# Side-chain substitutions in a minibinder against an Arthrobacter DUF2087 protein

The starting design is a 66-residue minibinder that lays its three helices against a DUF2087 domain-containing protein from Arthrobacter.

Target sequence: MTVSWQKVFSTLASEPLRDAYARAILGEDVSTRSREFSKLVESGLLLSDGSVNDGMFKDVLGSAAGARPRGVDRFFHEGRLDGLPAGQVDRLAVLEHLADRLFPLDQELDEPVVNLLVATVTGDIPTLRRALVDFGFLVRNPDGTRYRRAPAG

Starting binder sequence: SEEKVKIVKDIIITYLEAFEEFKKAGLPVGQLNNLMRRLTFAKEKKELEEIKSLMKELLERGKASN

Here is the predicted structure of the unmutated complex.
Amino acid sequence: MTVSWQKVFSTLASEPLRDAYARAILGEDVSTRSREFSKLVESGLLLSDGSVNDGMFKDVLGSAAGARPRGVDRFFHEGRLDGLPAGQVDRLAVLEHLADRLFPLDQELDEPVVNLLVATVTGDIPTLRRALVDFGFLVRNPDGTRYRRAPAG
Amino acid sequence: SEEKVKIVKDIIITYLEAFEEFKKAGLPVGQLNNLMRRLTFAKEKKELEEIKSLMKELLERGKASN
């Protein structure tokens, strides 16, 4: 069954469905017989057993969804990066994934914006920002005030 | 709690709005979805308030880019 993102957004736009989804996220029981439950399962936001589909948002860019680096996800815990991998191959894969996921092409960003984007995946912002620069995924201008995404390479 | 439910619902509304602004601006939506993924695991009010704050900042970035 293919999940439509239009259906996901229309579901979340509905206050009763949004309310039921919020309660499911927080661990409250949602009646499996309710109309709200059926709609949430249809959308993919809940699984048929009533659990929250925790994979729903990791691959929303979906058009390339069939070929995912399985190893990258193991470095995330509860949606946060647990730390950079010690092995160089894994570390570069994580950094490349994050560069693609977080930063627009062809735009310069100031450091507060870079910090905002990095904050979505880590509380240790300076470490990840530095790694993205050090390993060549972001380029910092000579005066250190602006960042841009490095061209693919 | 009903307070936490309200916070989660507010995050979701902000996400929908930010997604539309990012899509129009050609910005990657991955940072919005990173926050939604964190939301699906969040149980404590402090984490919920952090996600809410970050999602609001991203919404403002999306608006400023349009």

Binder helix 1 rests on a largely hydrophobic surface that includes target F9, L12, A22 and L26. Helix 2 spans target F57, G79 and T120, while helix 3 runs along target V113, L116 and A119 and forms salt bridges with target R80.

All structures and binding outcomes described here are computed predictions, not measurements. Each mutant is made from the best design so far, the incumbent, and compared with it. Substitutions always refer to the binder.

## 1. R61->H

R61->H, in helix 3, leaves computed binding about the same. Histidine rests against target V113 as arginine does, which suggests that this contact needs no long, charged side chain. The starting design remains the incumbent.

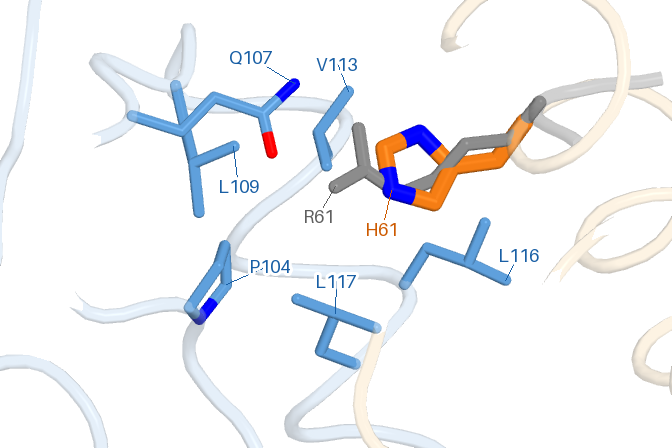
R61->H near target V113 and L116, with the old side chain gray, the new one orange and target residues blue. Dashes in these pictures mark polar contacts in a single prediction; a bond that most other predictions lack is treated as absent in the text.

## 2. T40->R

The helix 2 substitution T40->R brings no clear predicted change and is set aside. Threonine touches target V52 and F57. Arginine keeps the former and trades the latter for target D54, forming a salt bridge and a hydrogen bond to its backbone. Binder N34 meanwhile loses contacts, including its hydrogen bond to target T120, which may offset the new pairing.

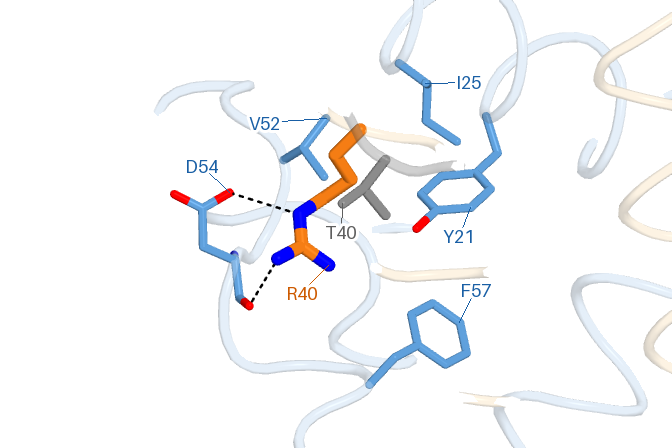
T40->R beside target V52, D54 and F57.

## 3. F19->I

With F19->I in helix 1, computed binding holds level. Isoleucine preserves the packing against target F9, so an aromatic ring appears unnecessary for that contact. The incumbent keeps phenylalanine.

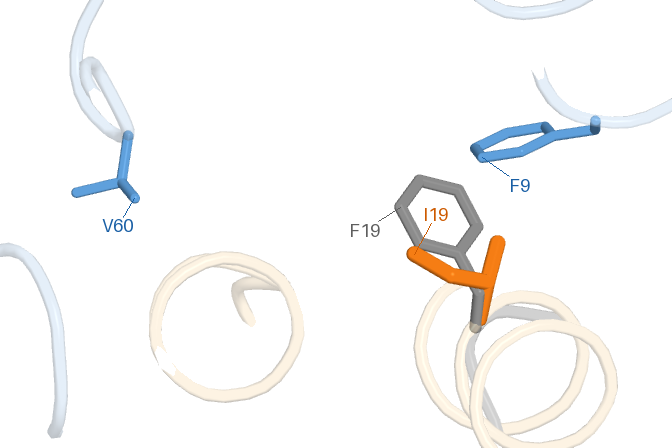
F19->I with target F9 and V60.

## 4. I13->W

I13->W, also in helix 1, yields neither a predicted gain nor a loss and is not retained. Both side chains lie against target R18, and the much larger indole finds no additional partner.

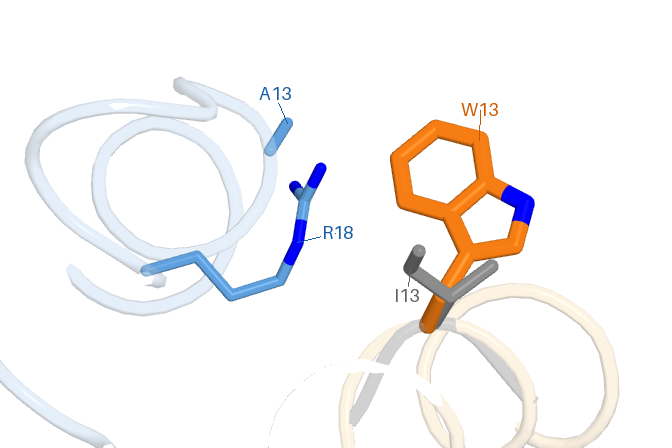
I13->W beside target A13 and R18.

## 5. E57->V

Computed binding goes up with E57->V in helix 3, and this mutant becomes the incumbent. Glutamate and valine both contact target L116, so the partner is unchanged. A plausible explanation is that a nonpolar side chain suits the leucine better than a carboxylate, which is costly to shield from water. Binder N34 also shifts, exchanging its hydrogen bonds to the target R101 and T120 side chains for one to the T120 backbone.

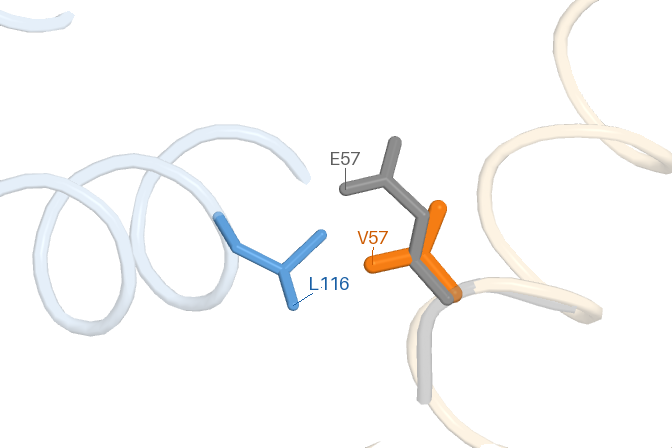
E57->V against target L116.

## 6. R37->I

R37->I, in helix 2, produces a predicted loss, so arginine stays. In the incumbent it touches target G79, whereas isoleucine also reaches target F57 and K58. The added contacts do not explain the decline. Possibly a hydrophobic, beta-branched residue is ill suited to a site bordered by charged target side chains.

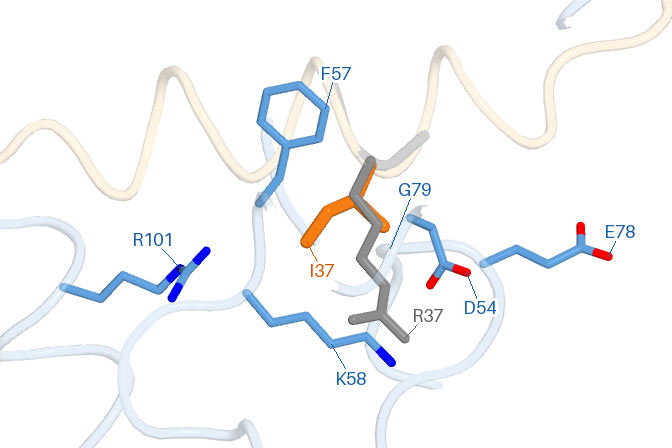
R37->I among target D54, F57, K58 and G79.

## 7. Q31->P

Q31->P, early in helix 2, gives a predicted gain and joins V57 in the incumbent. Glutamine lies against target L102 and hydrogen-bonds to its backbone. Proline gives up that bond but fits against both target L102 and L117. Nearby, binder P28 picks up target F103, and binder N34 recovers its hydrogen bonds to the target R101 and T120 side chains. Proline is often tolerated in a helix's first turn, and its rigid, nonpolar ring may steady this segment against the leucines.

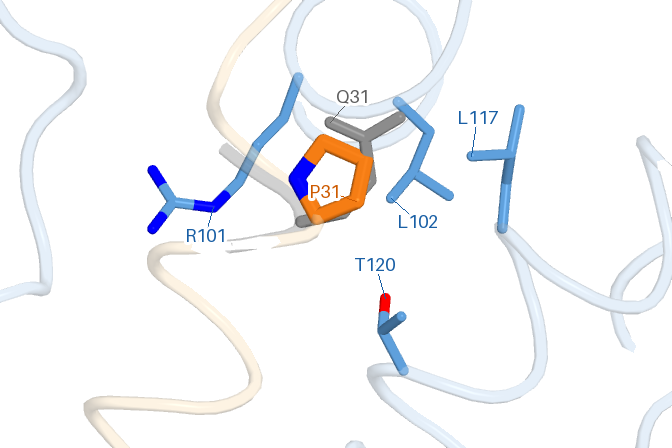
Q31->P with target R101, L102, L117 and T120.

## 8. E2->Y

E2->Y, at the start of helix 1, makes little difference to computed binding and is dropped. Glutamate forms a salt bridge with target R23 but also sits near the negative target E28, while tyrosine has no lasting partner. Removing an attraction and a repulsion together may roughly balance.

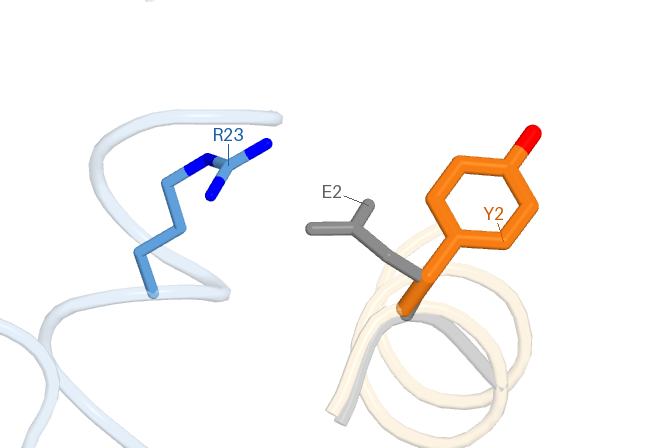
E2->Y near target R23.

## 9. R37->N

Predicted binding is essentially unchanged by R37->N, and the incumbent stands. Arginine contacts target K58 and G79, placing its positive charge near the lysine's. Asparagine removes that repulsion but only grazes the surface, suggesting that close packing here is dispensable.

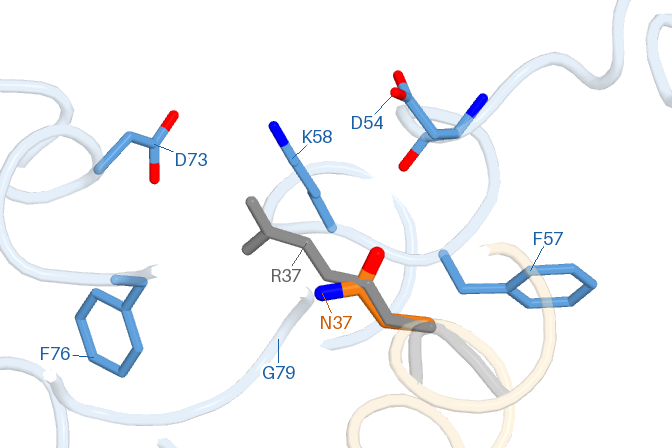
R37->N near target D54, F57, K58 and G79.

## 10. R61->Y

The R61->Y mutant is level with the incumbent in computed binding and does not replace it. Arginine now hydrogen-bonds to target Q107 as well as touching target V113. Tyrosine keeps only the packing, while binder L27 gains contact with target P104.

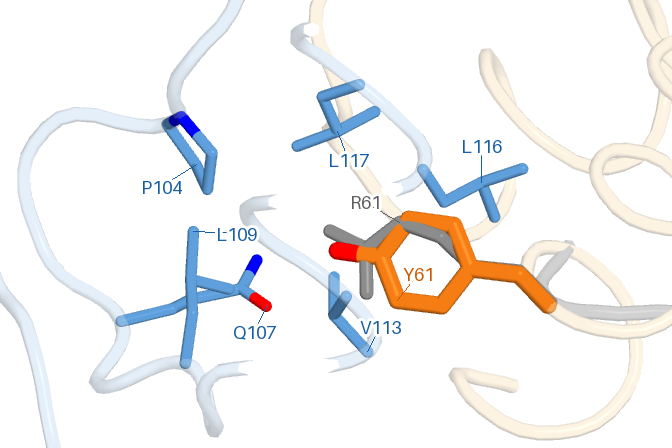
R61->Y with target P104, Q107 and V113.

## 11. R37->E

Reversing the charge with R37->E has no appreciable predicted effect. Glutamate still meets target K58 and G79, relieves the like-charge pairing with the lysine and forms a salt bridge with target R68. These changes look favorable, but exposed ion pairs compete with water and may add little here. The substitution is not kept.

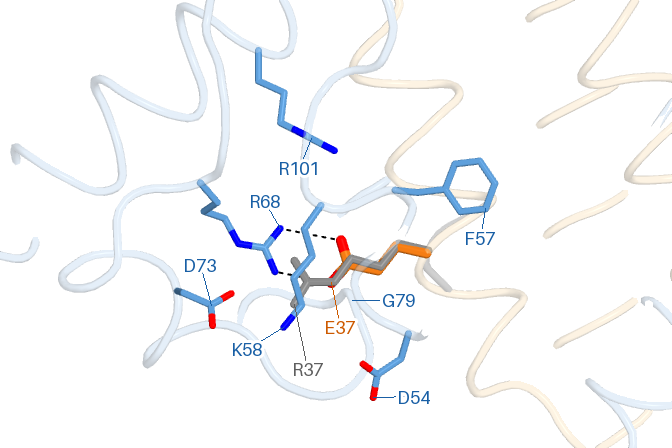
R37->E among target K58, R68 and G79.

## 12. E50->D

Computed binding stays about where it is after E50->D in helix 3, and glutamate is retained. The shorter aspartate loses the salt bridge to target R80. That bridge seems expendable, perhaps because binder E47 pairs with the same arginine.

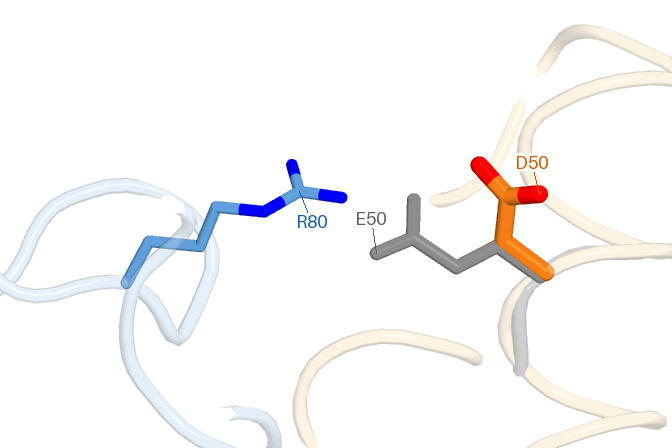
E50->D near target R80.

## 13. L27->I

L27->I, in the loop between helices 1 and 2, is neutral in the prediction and is not adopted. Either isomer only brushes target P104 and Q107, so moving the branch point has little packing to alter.

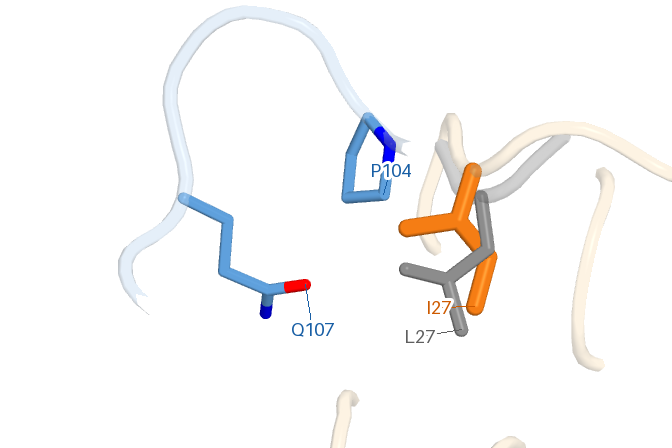
L27->I beside target P104 and Q107.

## 14. L35->Y

With L35->Y in helix 2, computed binding goes down, and the incumbent keeps leucine. Tyrosine still contacts target T120, but binder N34 loses target V121, and binder R37 and R38 both lose target G79. The pattern suggests that the bulkier ring pushes this stretch of helix out of its close fit.

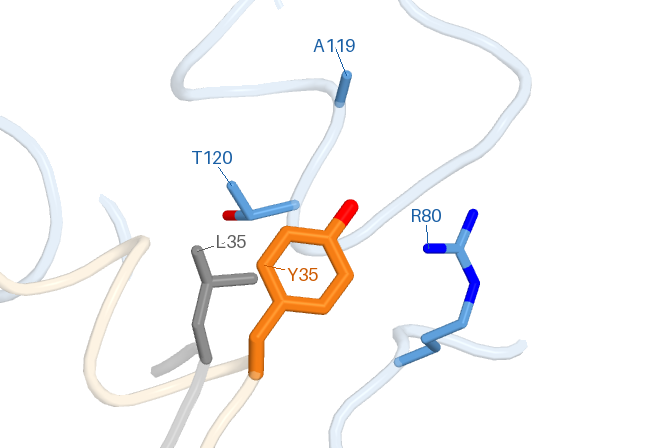
L35->Y with target R80, A119 and T120.

## 15. R61->D

R61->D results in no evident predicted gain or loss and is left out. Aspartate maintains contact with target V113 but lacks arginine's hydrogen bond to target Q107, which bonds to the backbone of binder A25 instead. The sign of the charge appears to matter little here.

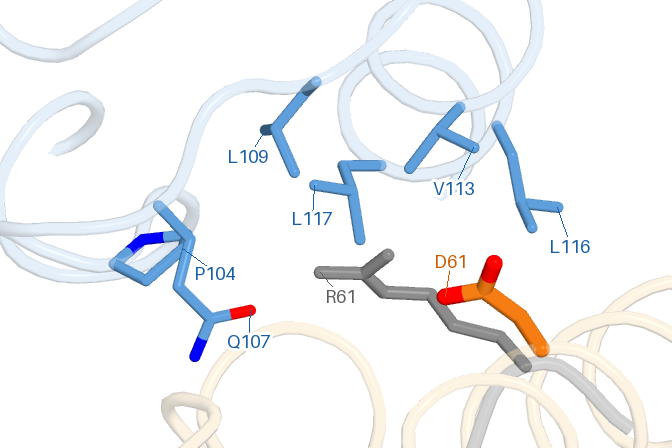
R61->D near target Q107, L109 and V113.

## 16. R61->I

Computed binding scarcely moves with R61->I, so the incumbent is unchanged. Isoleucine reaches target L116 in addition to V113, but binder L58 loses its own contact with that leucine, so the packing may simply be redistributed. Target Q107 exchanges the arginine for the backbone of binder A25 and G26.

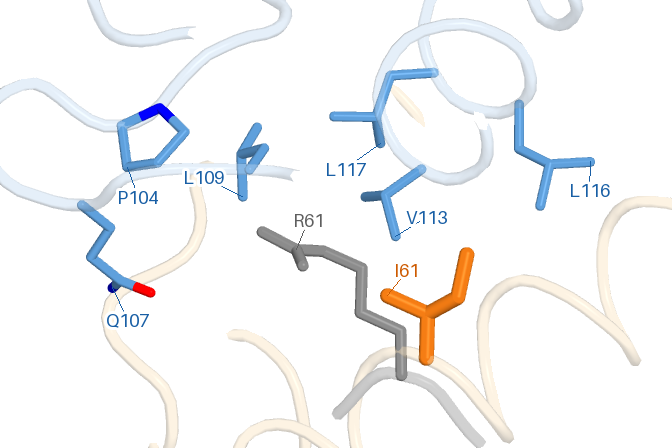
R61->I with target Q107, V113 and L116.

## 17. R61->V

The R61->V mutant roughly matches the incumbent in predicted binding and is not carried forward. Valine keeps target V113, and target Q107 again turns to the binder's loop backbone. Other contacts lapse, including the salt bridge from binder E47 to target R80, with no clear net effect.

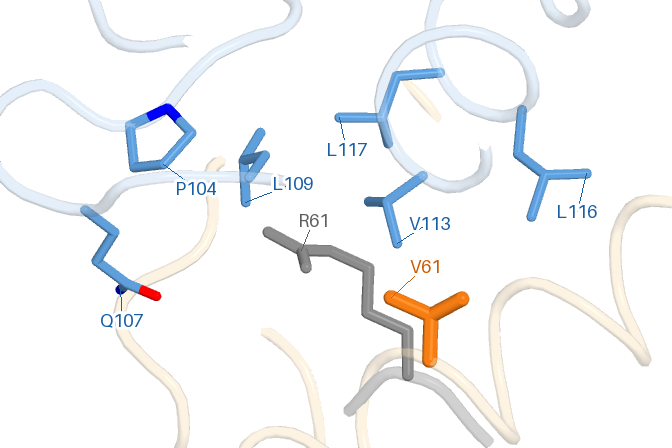
R61->V near target P104, Q107 and V113.

## 18. E2->M

E2->M leaves computed binding much as before, and glutamate stays. Like tyrosine, methionine makes no persistent target contact, shedding both the salt bridge to target R23 and the unfavorable proximity to target E28.

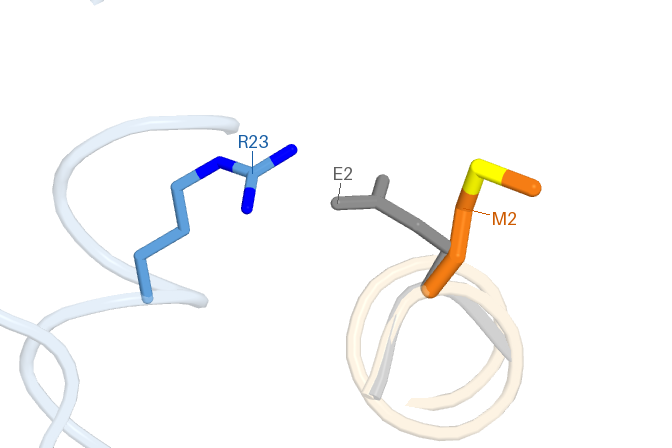
E2->M beside target R23.

## 19. R61->L

For R61->L, the prediction shows no meaningful change, and arginine is kept. Leucine lies against target V113 and L116 and forgoes the side-chain bond to target Q107, while binder L54 loses target A119 and binder T40 loses target F57. As with isoleucine, wider local packing comes with losses elsewhere.

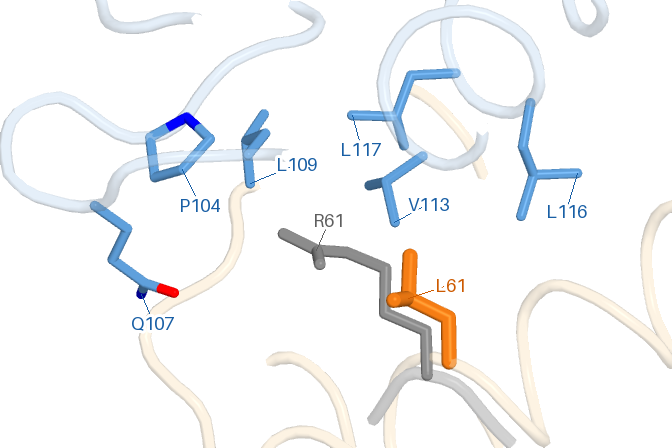
R61->L with target Q107, V113 and L116.

## The final design and what the target favors

The best design carries E57->V and Q31->P. Together they give a large predicted gain over the start, and the interface is modelled with confidence.

Final binder sequence: SEEKVKIVKDIIITYLEAFEEFKKAGLPVGPLNNLMRRLTFAKEKKELEEIKSLMKVLLERGKASN

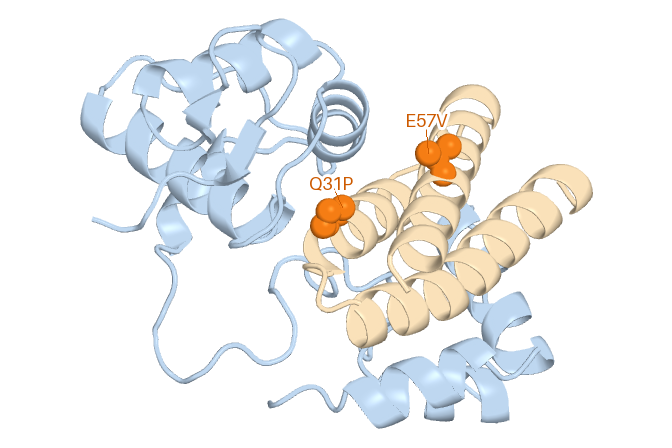
The final complex, with the target pale blue, the binder pale orange and the substituted side chains P31 and V57 as orange spheres.

In the modelled complex, hydrophobic packing carries much of the interface. Binder V5, V8, I12, Y15 and L16 cover the target surface around F9, L12, A22 and L26, while binder K9 pairs with target E15 and D19. Binder Y15, N33, M36 and T40 surround target F57. Binder N34 hydrogen-bonds to target R101 and T120, and binder R38 to the backbone of target A119 and T120. Most of these positions are not varied, so their importance is inferred from structure alone.

The predictions favor compact, nonpolar side chains facing the target's leucines: valine at binder position 57 against target L116, and proline at position 31 against target L102 and L117. They favor leucine over the bulkier tyrosine at position 35, and a polar or charged residue at position 37, where arginine, asparagine and glutamate perform alike and isoleucine is best avoided.

Binder positions 2 and 61 accept every replacement tried, as do positions 13, 19, 27, 40 and 50 on the narrower evidence of one substitution each. Adding or removing a salt bridge at positions 2, 37, 40 or 50 changes predicted binding little. Overall, the predictions favor a close nonpolar fit around target L102, L116 and L117, with helix 2 left uncrowded beside target T120.